Researcher: This site on the DUF4258 domain-containing protein mixes tyrosines and isoleucines with charged side chains, so a binder has to cover greasy surface without stranding polar groups away from water.

The target is: MIENEKEIIFHPYALYKMNKRNISKQEVIKTLKEPHSGMDGQYGRRISQRVYGHHVLRVIFEEYEDHILVITAYPAKAERYLGRM

The starting minibinder, 71 residues long, is: NIVIELQRIKYDLIKKYLKQRDVKKAQKNLDQLISLYPLAMRIGADPELALSYGVMGIATFYEGINEIENQ

Modelled complex:
């Protein structure tokens, strides 16, 4: 869960992958602001997840003092415990 | 810049080993890619490019693990 007022910046890699995967910025932003679950990842990255029907949208991001950097987003299997990547 | 080229090579190896489902070797190359950032800065490499290789490596690793687990 992130502060609602931080600027969300998408890395060019993330935009490229989202386009190929038909994932909208709105879906990613909602997942960051209203996640169903979240966890810490490797190398200081964070993970937010939100259920969309039959899959979970997983967003990998890094949080800075004044903004959020989205690194990538992809569909993942729904996991009860959310520790799987 | 020689260090940036090394980062690119490690990134390509991460992709290769994930296609082979060799998570251990993919992880090793990701660790090496990340460790190159301070060296790149010491020799005057473009900071945005060196950071982008880190972003791409981490993102690709997470995506690859997810794809392997979906099989």
């Amino acid at each position: 869960m992130i502060e609602n007022e931080k600027e969300i910046i998408f890395h060019p890699y993330a935009l490229y992958k989202m386009n190929k995967r038909n994932i909208s910025k709105q879906e990613v932003i909602k997942t960051l602001k209203e996640p169903h679950s979240g966890m810490d990842g490797q190398y200081g990255r964070r993970i937010s997840q939100r259920v969309y029907g039959h899959h979970v949208l997983r967003v990998i991001f890094e949080e800075y003092e004044d903004h959020i950097l989205v690194i990538t987003a992809y569909p993942a299997k729904a996991e009860r415990y959310l520790g799987r990547m | 810049n020689i260090v940036i080229e090394l980062q690119r090579i490690k990134y390509d190896l991460i992709k290769k080993y994930l296609k082979q489902r060799d998570v251990k070797k993919a992880q090793k190359n990701l660790d090496q890619l990340i460790s190159l950032y301070p060296l790149a800065m010491r020799i005057g490499a473009d900071p945005e490019l060196a950071l982008s290789y880190g972003v791409m490596g981490i993102a690709t690793f997470y995506e690859g693990i997810n794809e392997i687990e979906n099989q």

Modeller: Every structure and outcome here comes from a computational prediction, not an assay. At the start, binder helix 3 makes most of the contacts, while helix 2 meets the target loop bearing Tyr43.

Researcher: In the first round, would Q27Y+N70D disrupt binding to the target?

Modeller: Yes, predicted binding weakens. Binder Gln27, in helix 2, hydrogen-bonds to target Gln42 and Tyr43. Tyrosine instead meets target Gly44 and hydrogen-bonds to Arg45, in a different pose. In helix 3, position 70 leaves target Lys77 and only grazes Arg80 and Arg84. Neither substitution can be blamed alone, and the starting design remains the current lead.

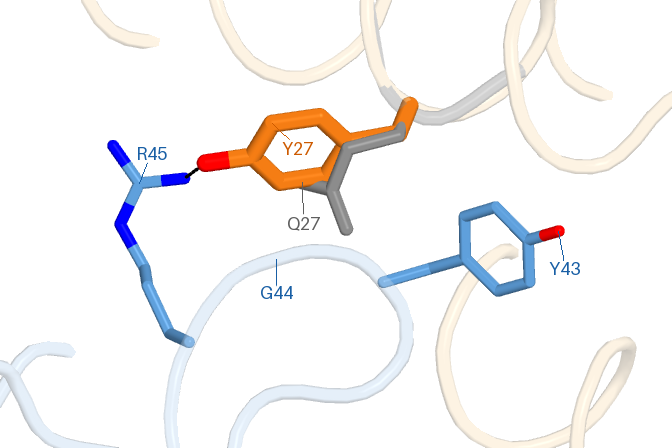
Q27Y near target Tyr43, Gly44 and Arg45, with the old binder laid onto the new pose, the old side chain gray, the new orange and target residues blue. Here and below, any dashes link polar atoms that lie close in one sampled model; the text goes by what most predictions agree on, which may be fewer bonds.

Researcher: Does the A59F variant still hold onto the target as well as before?

Modeller: No, it is predicted to hold on far less well. Binder Ala59, in helix 3, nestles against target Tyr13 and Thr72. With phenylalanine no reliable pose emerges, probably because the ring has no room.

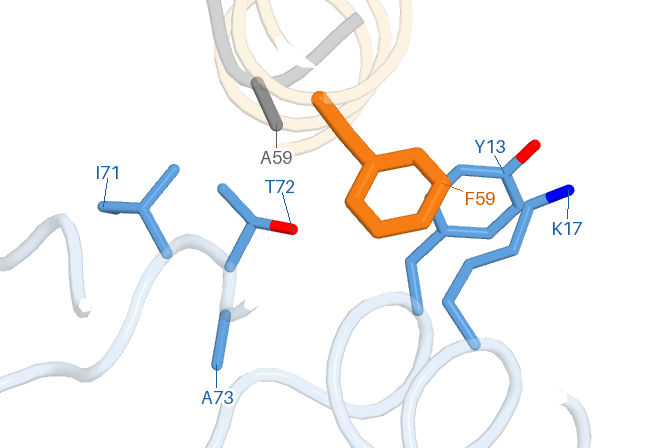
A59F beside target Tyr13, Ile71 and Thr72.

Researcher: Hypothetically, would V55M make binding worse or better?

Modeller: Far worse, by prediction. Binder Val55, a helical turn earlier, rests on target His11 and Ile71. The methionine variant cannot be placed with confidence, suggesting that a longer chain fits poorly.

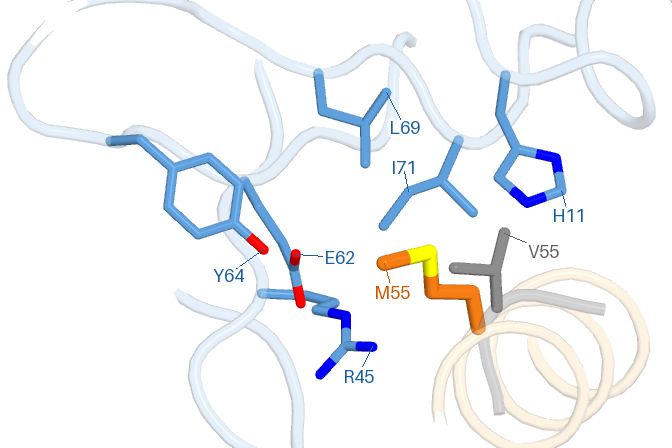
V55M near target His11, Leu69 and Ile71.

Researcher: Relative to the current lead, would Y11L+Y62L be expected to raise or lower binding?

Modeller: Lower it, most likely. Binder Tyr62, in helix 3, hydrogen-bonds to the target's Gln42 backbone and touches Ile60, Tyr74 and Met85. Leucine lacks the hydroxyl and meets only target Arg45 and Ile60. Binder Thr60 and Glu63 lose contacts with target Tyr13, as does position 11 in helix 1, which only brushes it beforehand. Position 62 may matter more, but it is not isolated.

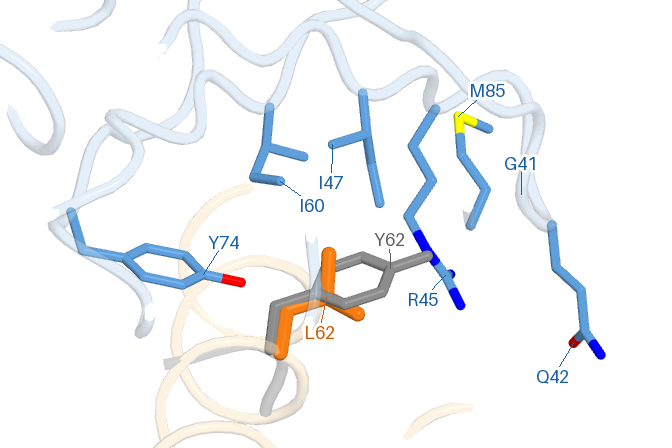
Y62L among target Gln42, Arg45, Ile60 and Tyr74.

Researcher: Would R42K disrupt binding?

Modeller: No, predicted binding looks undisturbed. This helix 2 position keeps its positive charge and has no lasting target contact either way. The current lead stays.

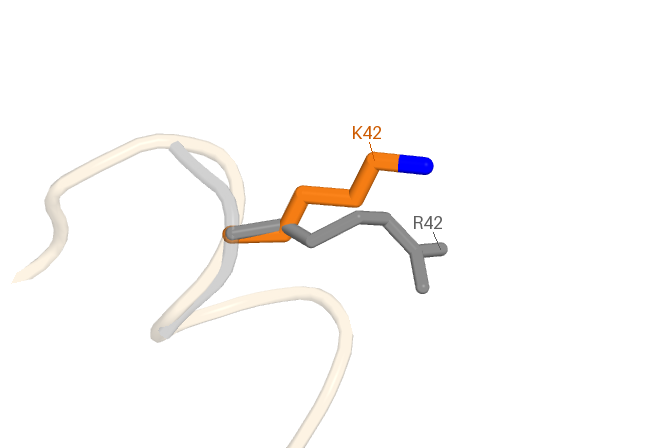
R42K, with no target residue close enough to draw.

Researcher: Does the Q27I+E63D variant hold on as well as before?

Modeller: No, its modelled hold is weaker, and the pose shifts. Binder Glu63, in helix 3, forms a salt bridge with target Arg21 and hydrogen-bonds to Tyr13 and Thr72. The shorter aspartate pairs with target Arg58 instead. Binder Ile27 touches target Tyr43 but cannot make glutamine's hydrogen bonds. Either loss could contribute.

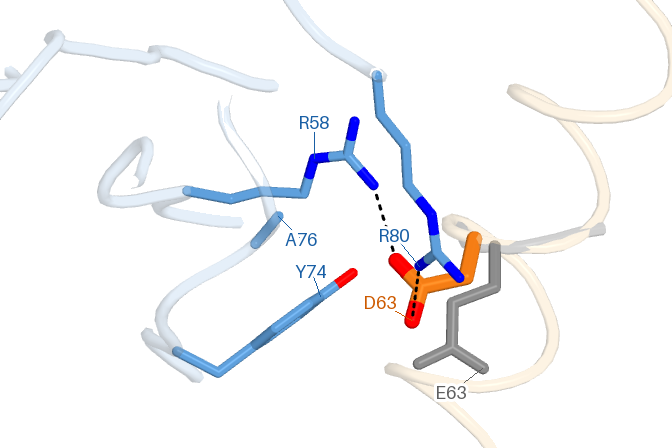
E63D near target Arg58, Tyr74 and Arg80, with the old binder laid onto the new pose.

Researcher: Would Y62D make this binder worse or better?

Modeller: Better, in predicted binding. Aspartate gives up tyrosine's bond to the target's Gln42 backbone, but forms salt bridges with Arg58 and Arg80, hydrogen-bonds to Tyr74 and still touches Ile60. Binder Glu69 also pairs with target Arg80. A carboxylate seems to suit this basic patch in a way that tyrosine and leucine cannot. This becomes the current lead.

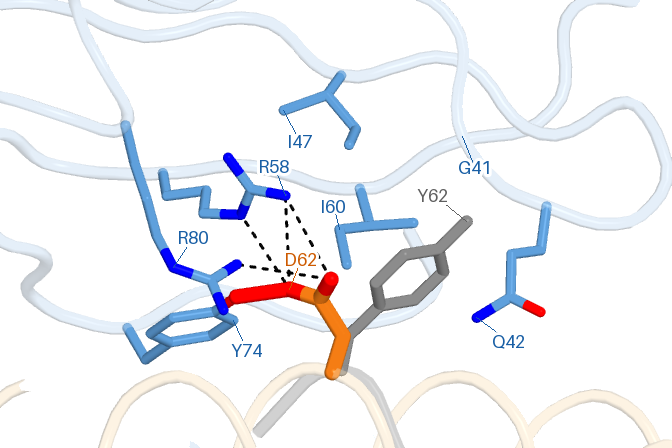
Y62D among target Arg58, Ile60, Tyr74 and Arg80.

Researcher: Against that new lead, should A59V raise or lower binding?

Modeller: It is expected to lower it sharply. Alanine's fit against target Tyr13 and Thr72 gives way to no dependable pose. Even a small branched side chain appears too bulky.

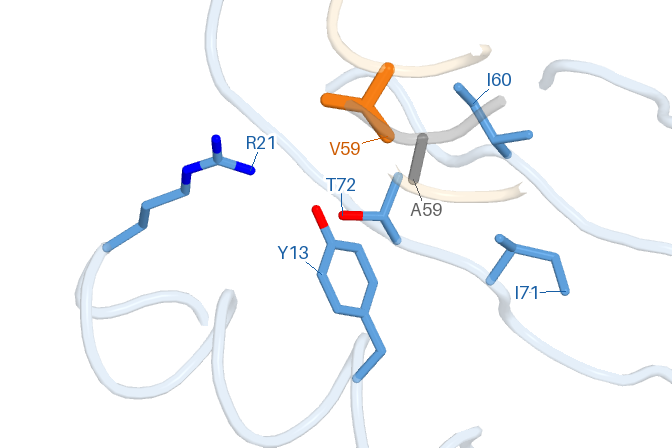
A59V near target Tyr13, Arg21 and Thr72.

Researcher: Would I58W disrupt binding?

Modeller: Yes, severely in the prediction. Binder Ile58, in helix 3, lies against target Tyr43 and Arg45. Tryptophan spreads over target Gly41, Gln42, Arg45, Ile47 and Ile60 and bonds to the Gln42 backbone. However, binder Thr60 and Glu63 lose their hydrogen bonds to target Tyr13, and Glu63 its bond to target Thr72. The big ring may nudge the helix off those partners.

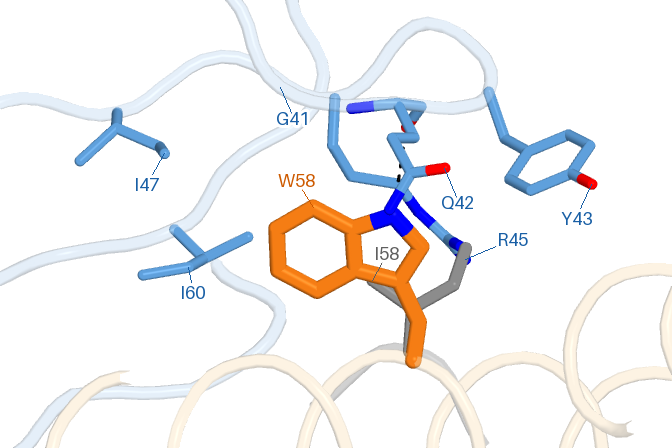
I58W among target Gln42, Tyr43, Arg45 and Ile60.

Researcher: Does the G54K+N70D variant hold on as well?

Modeller: Yes, and it is predicted to hold even better. Binder Gly54, in helix 3, has no stable contact, whereas lysine reaches target Glu62 for a salt bridge. Position 70 stays against target Lys77, where a negative charge is plausible. Nearby contacts rearrange: binder Val55 gains target Tyr13, for instance, while binder Leu30 and Ile58 leave target Tyr43. The bridge is an appealing explanation, but neither substitution is isolated. Both join the current lead.

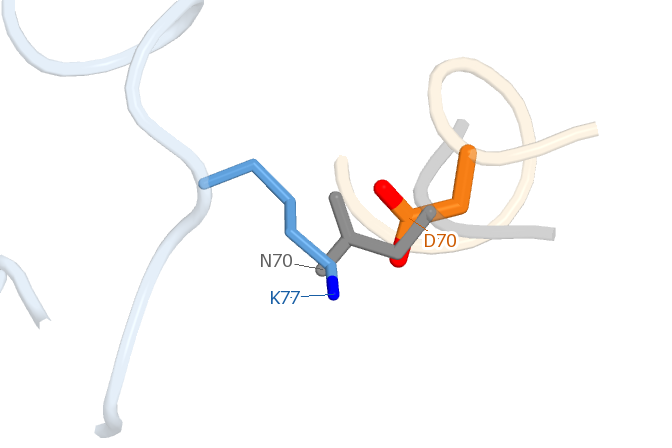
N70D beside target Lys77.

Researcher: Hypothetically, would L51V+K54R make binding worse or better?

Modeller: Worse, as modelled. Binder Leu51, in helix 3, covers target His11 and Leu69, while the shorter valine scarcely reaches His11. Binder Arg54 keeps the bridge to target Glu62, so lost packing is the likelier cause, though unproven.

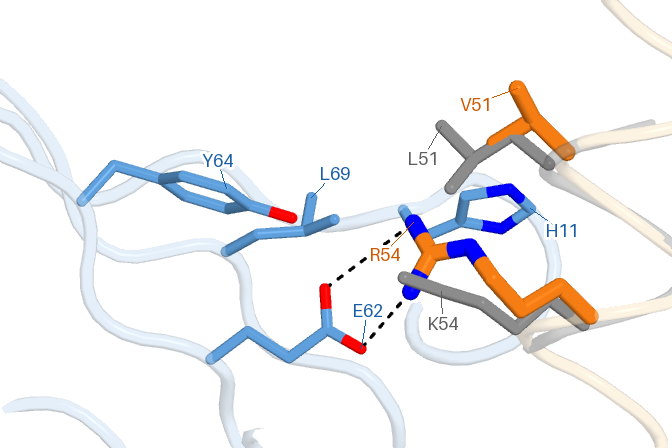
L51V+K54R near target His11, Glu62 and Leu69.

Researcher: Would M56F be expected to raise or lower binding?

Modeller: Neither; predicted binding is about the same. Both side chains lean on target Tyr13 from helix 3. Binder Glu63 regains a hydrogen bond to that tyrosine, while binder Leu51 loses target His11. Either hydrophobic residue seems acceptable, and methionine stays.

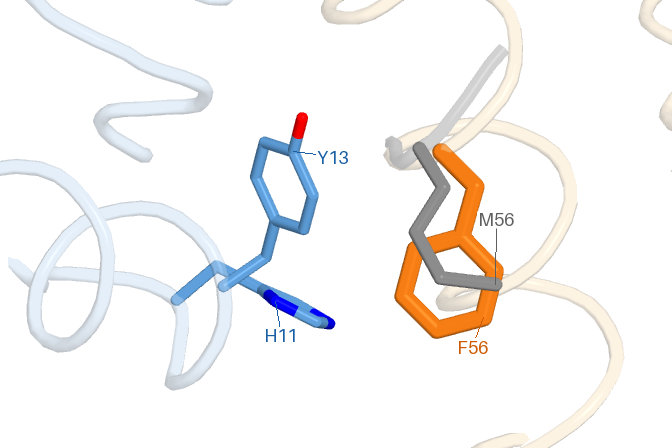
M56F beside target His11 and Tyr13.

Researcher: Would V55E+A59L disrupt binding?

Modeller: Yes, the predicted loss is large, with no trustworthy pose. Binder Val55 and Ala59 together cover target His11, Tyr13, Ile71 and Thr72. Glutamate would presumably bury a charge there, and leucine would crowd alanine's space. Either might be enough.

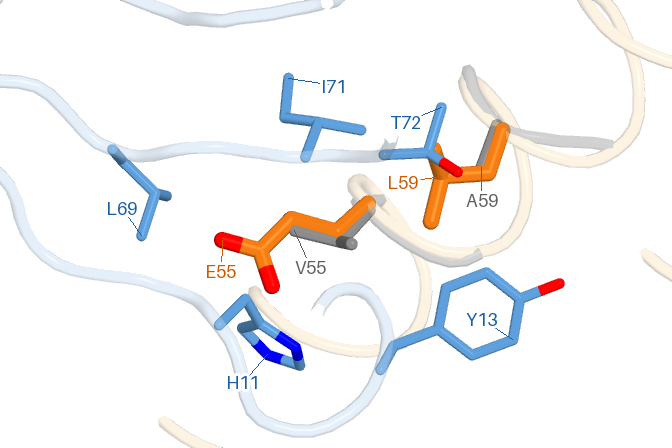
V55E+A59L laid onto the earlier design's pose, near target His11, Tyr13, Ile71 and Thr72.

Researcher: Does the I65M variant still hold on as well?

Modeller: Yes, about as well in the prediction. Binder Ile65, in helix 3, only skims target Arg80, and methionine makes no persistent contact, so little seems at stake. The current lead is unchanged.

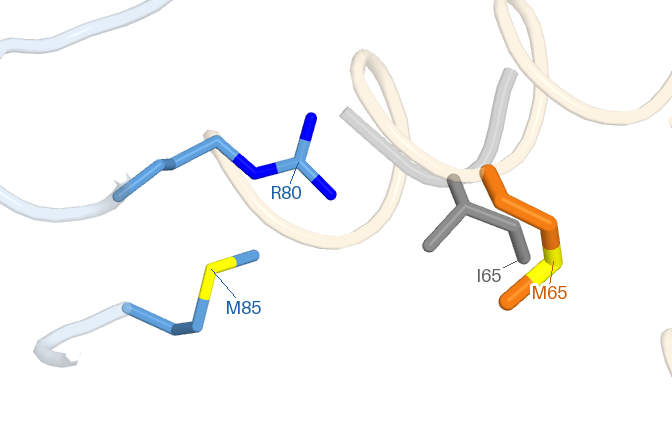
I65M near target Arg80 and Met85.

Researcher: Would I58L+N66D make binding worse or better?

Modeller: Much worse, as computed. At binder position 58, leucine keeps target Arg45 but trades Ile71 for Tyr43. Further along helix 3, binder Asn66 touches target Tyr74 and Arg80; aspartate adds salt bridges to Arg58 and Arg80 and a hydrogen bond to Tyr74. Those gains do not explain the drop. Lost packing or crowding of negative charge beside binder Asp62 might.

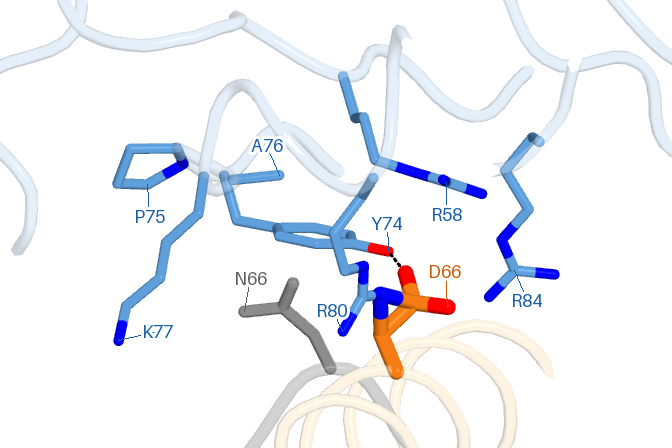
N66D among target Arg58, Tyr74 and Arg80.

Researcher: Relative to the current lead, would V55S raise or lower binding?

Modeller: It is expected to lower it greatly. Valine contacts target His11, Tyr13 and Ile71, and serine keeps only Ile71. Binder Leu51 and Ile58 also lose packing, although binder Asp62 gains a bridge to target Arg45. A small polar side chain probably leaves this patch underfilled.

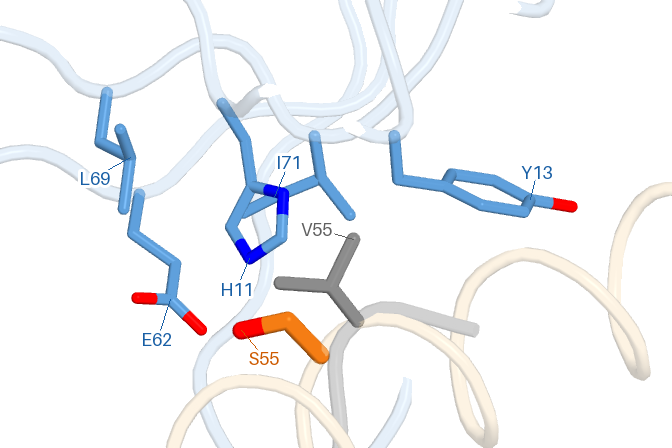
V55S near target His11, Tyr13 and Ile71.

Researcher: Would A59Q disrupt binding?

Modeller: Yes, predicted binding falls steeply. Alanine sits against target Tyr13 and Thr72, but glutamine yields no convincing pose. A polar replacement fares like the greasy ones, which points to size.

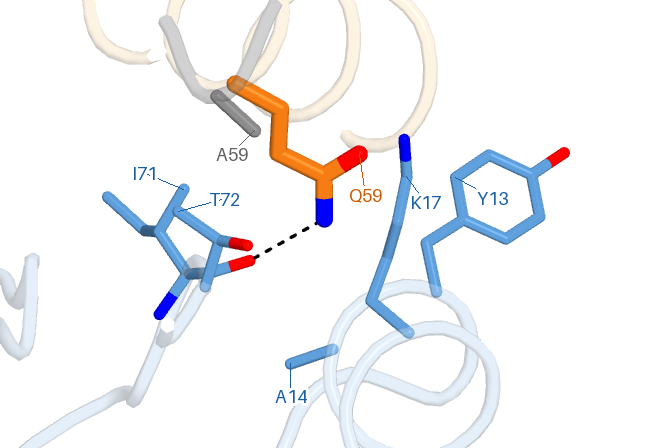
A59Q near target Tyr13, Lys17 and Thr72.

Researcher: Does the K16I+F61V variant hold on as well as before?

Modeller: Yes, and its predicted hold is better, so both are kept. Neither binder position 16, in helix 1, nor 61, in helix 3, contacts the target consistently before or after. The contacts do not explain the gain; an effect on the binder's own fold is only a guess.

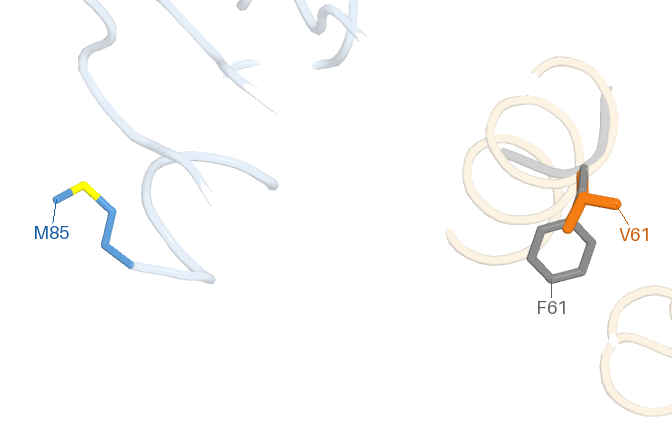
F61V near target Met85.

Researcher: Which design comes out best overall?

Modeller: The one carrying K16I+G54K+F61V+Y62D+N70D. It is predicted to bind far better than the start, with a confidently modelled interface.

Its sequence is: NIVIELQRIKYDLIKIYLKQRDVKKAQKNLDQLISLYPLAMRIGADPELALSYKVMGIATVDEGINEIEDQ

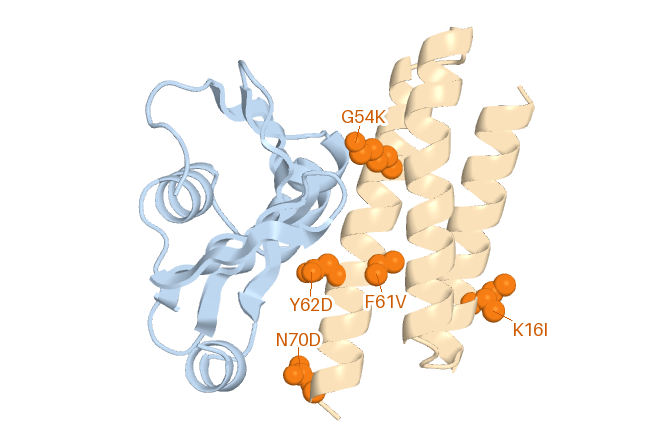
The final complex, with the target pale blue, the binder pale orange and side chains that differ from the start as orange spheres.

Researcher: What does this target want from a binder?

Modeller: The predictions favor a helix with a closely fitted hydrophobic center: tiny Ala59 against target Tyr13 and Thr72, and compact, branched Val55 and Ile58 over target Ile71. Binder Leu51 extends that patch, position 56 accepts methionine or phenylalanine, and Asp31 and Ile34 in helix 2 hold target Tyr43.

Around that center, they favor matched charges. Binder Asp62 pairs with target Arg58, binder Glu63 with target Arg21, binder Glu69 with target Arg80 and Arg84, and binder Lys54 with target Glu62. Of these, only Asp62 is supported by a lone substitution.

They disfavor enlarging binder position 59, a longer or polar side chain at 55, and tryptophan at 58. Shortening 51 or 63, or adding an acid at 66, also looks risky, though that evidence comes from paired substitutions. Extra contacts do not reliably improve predicted binding when the central fit is disturbed.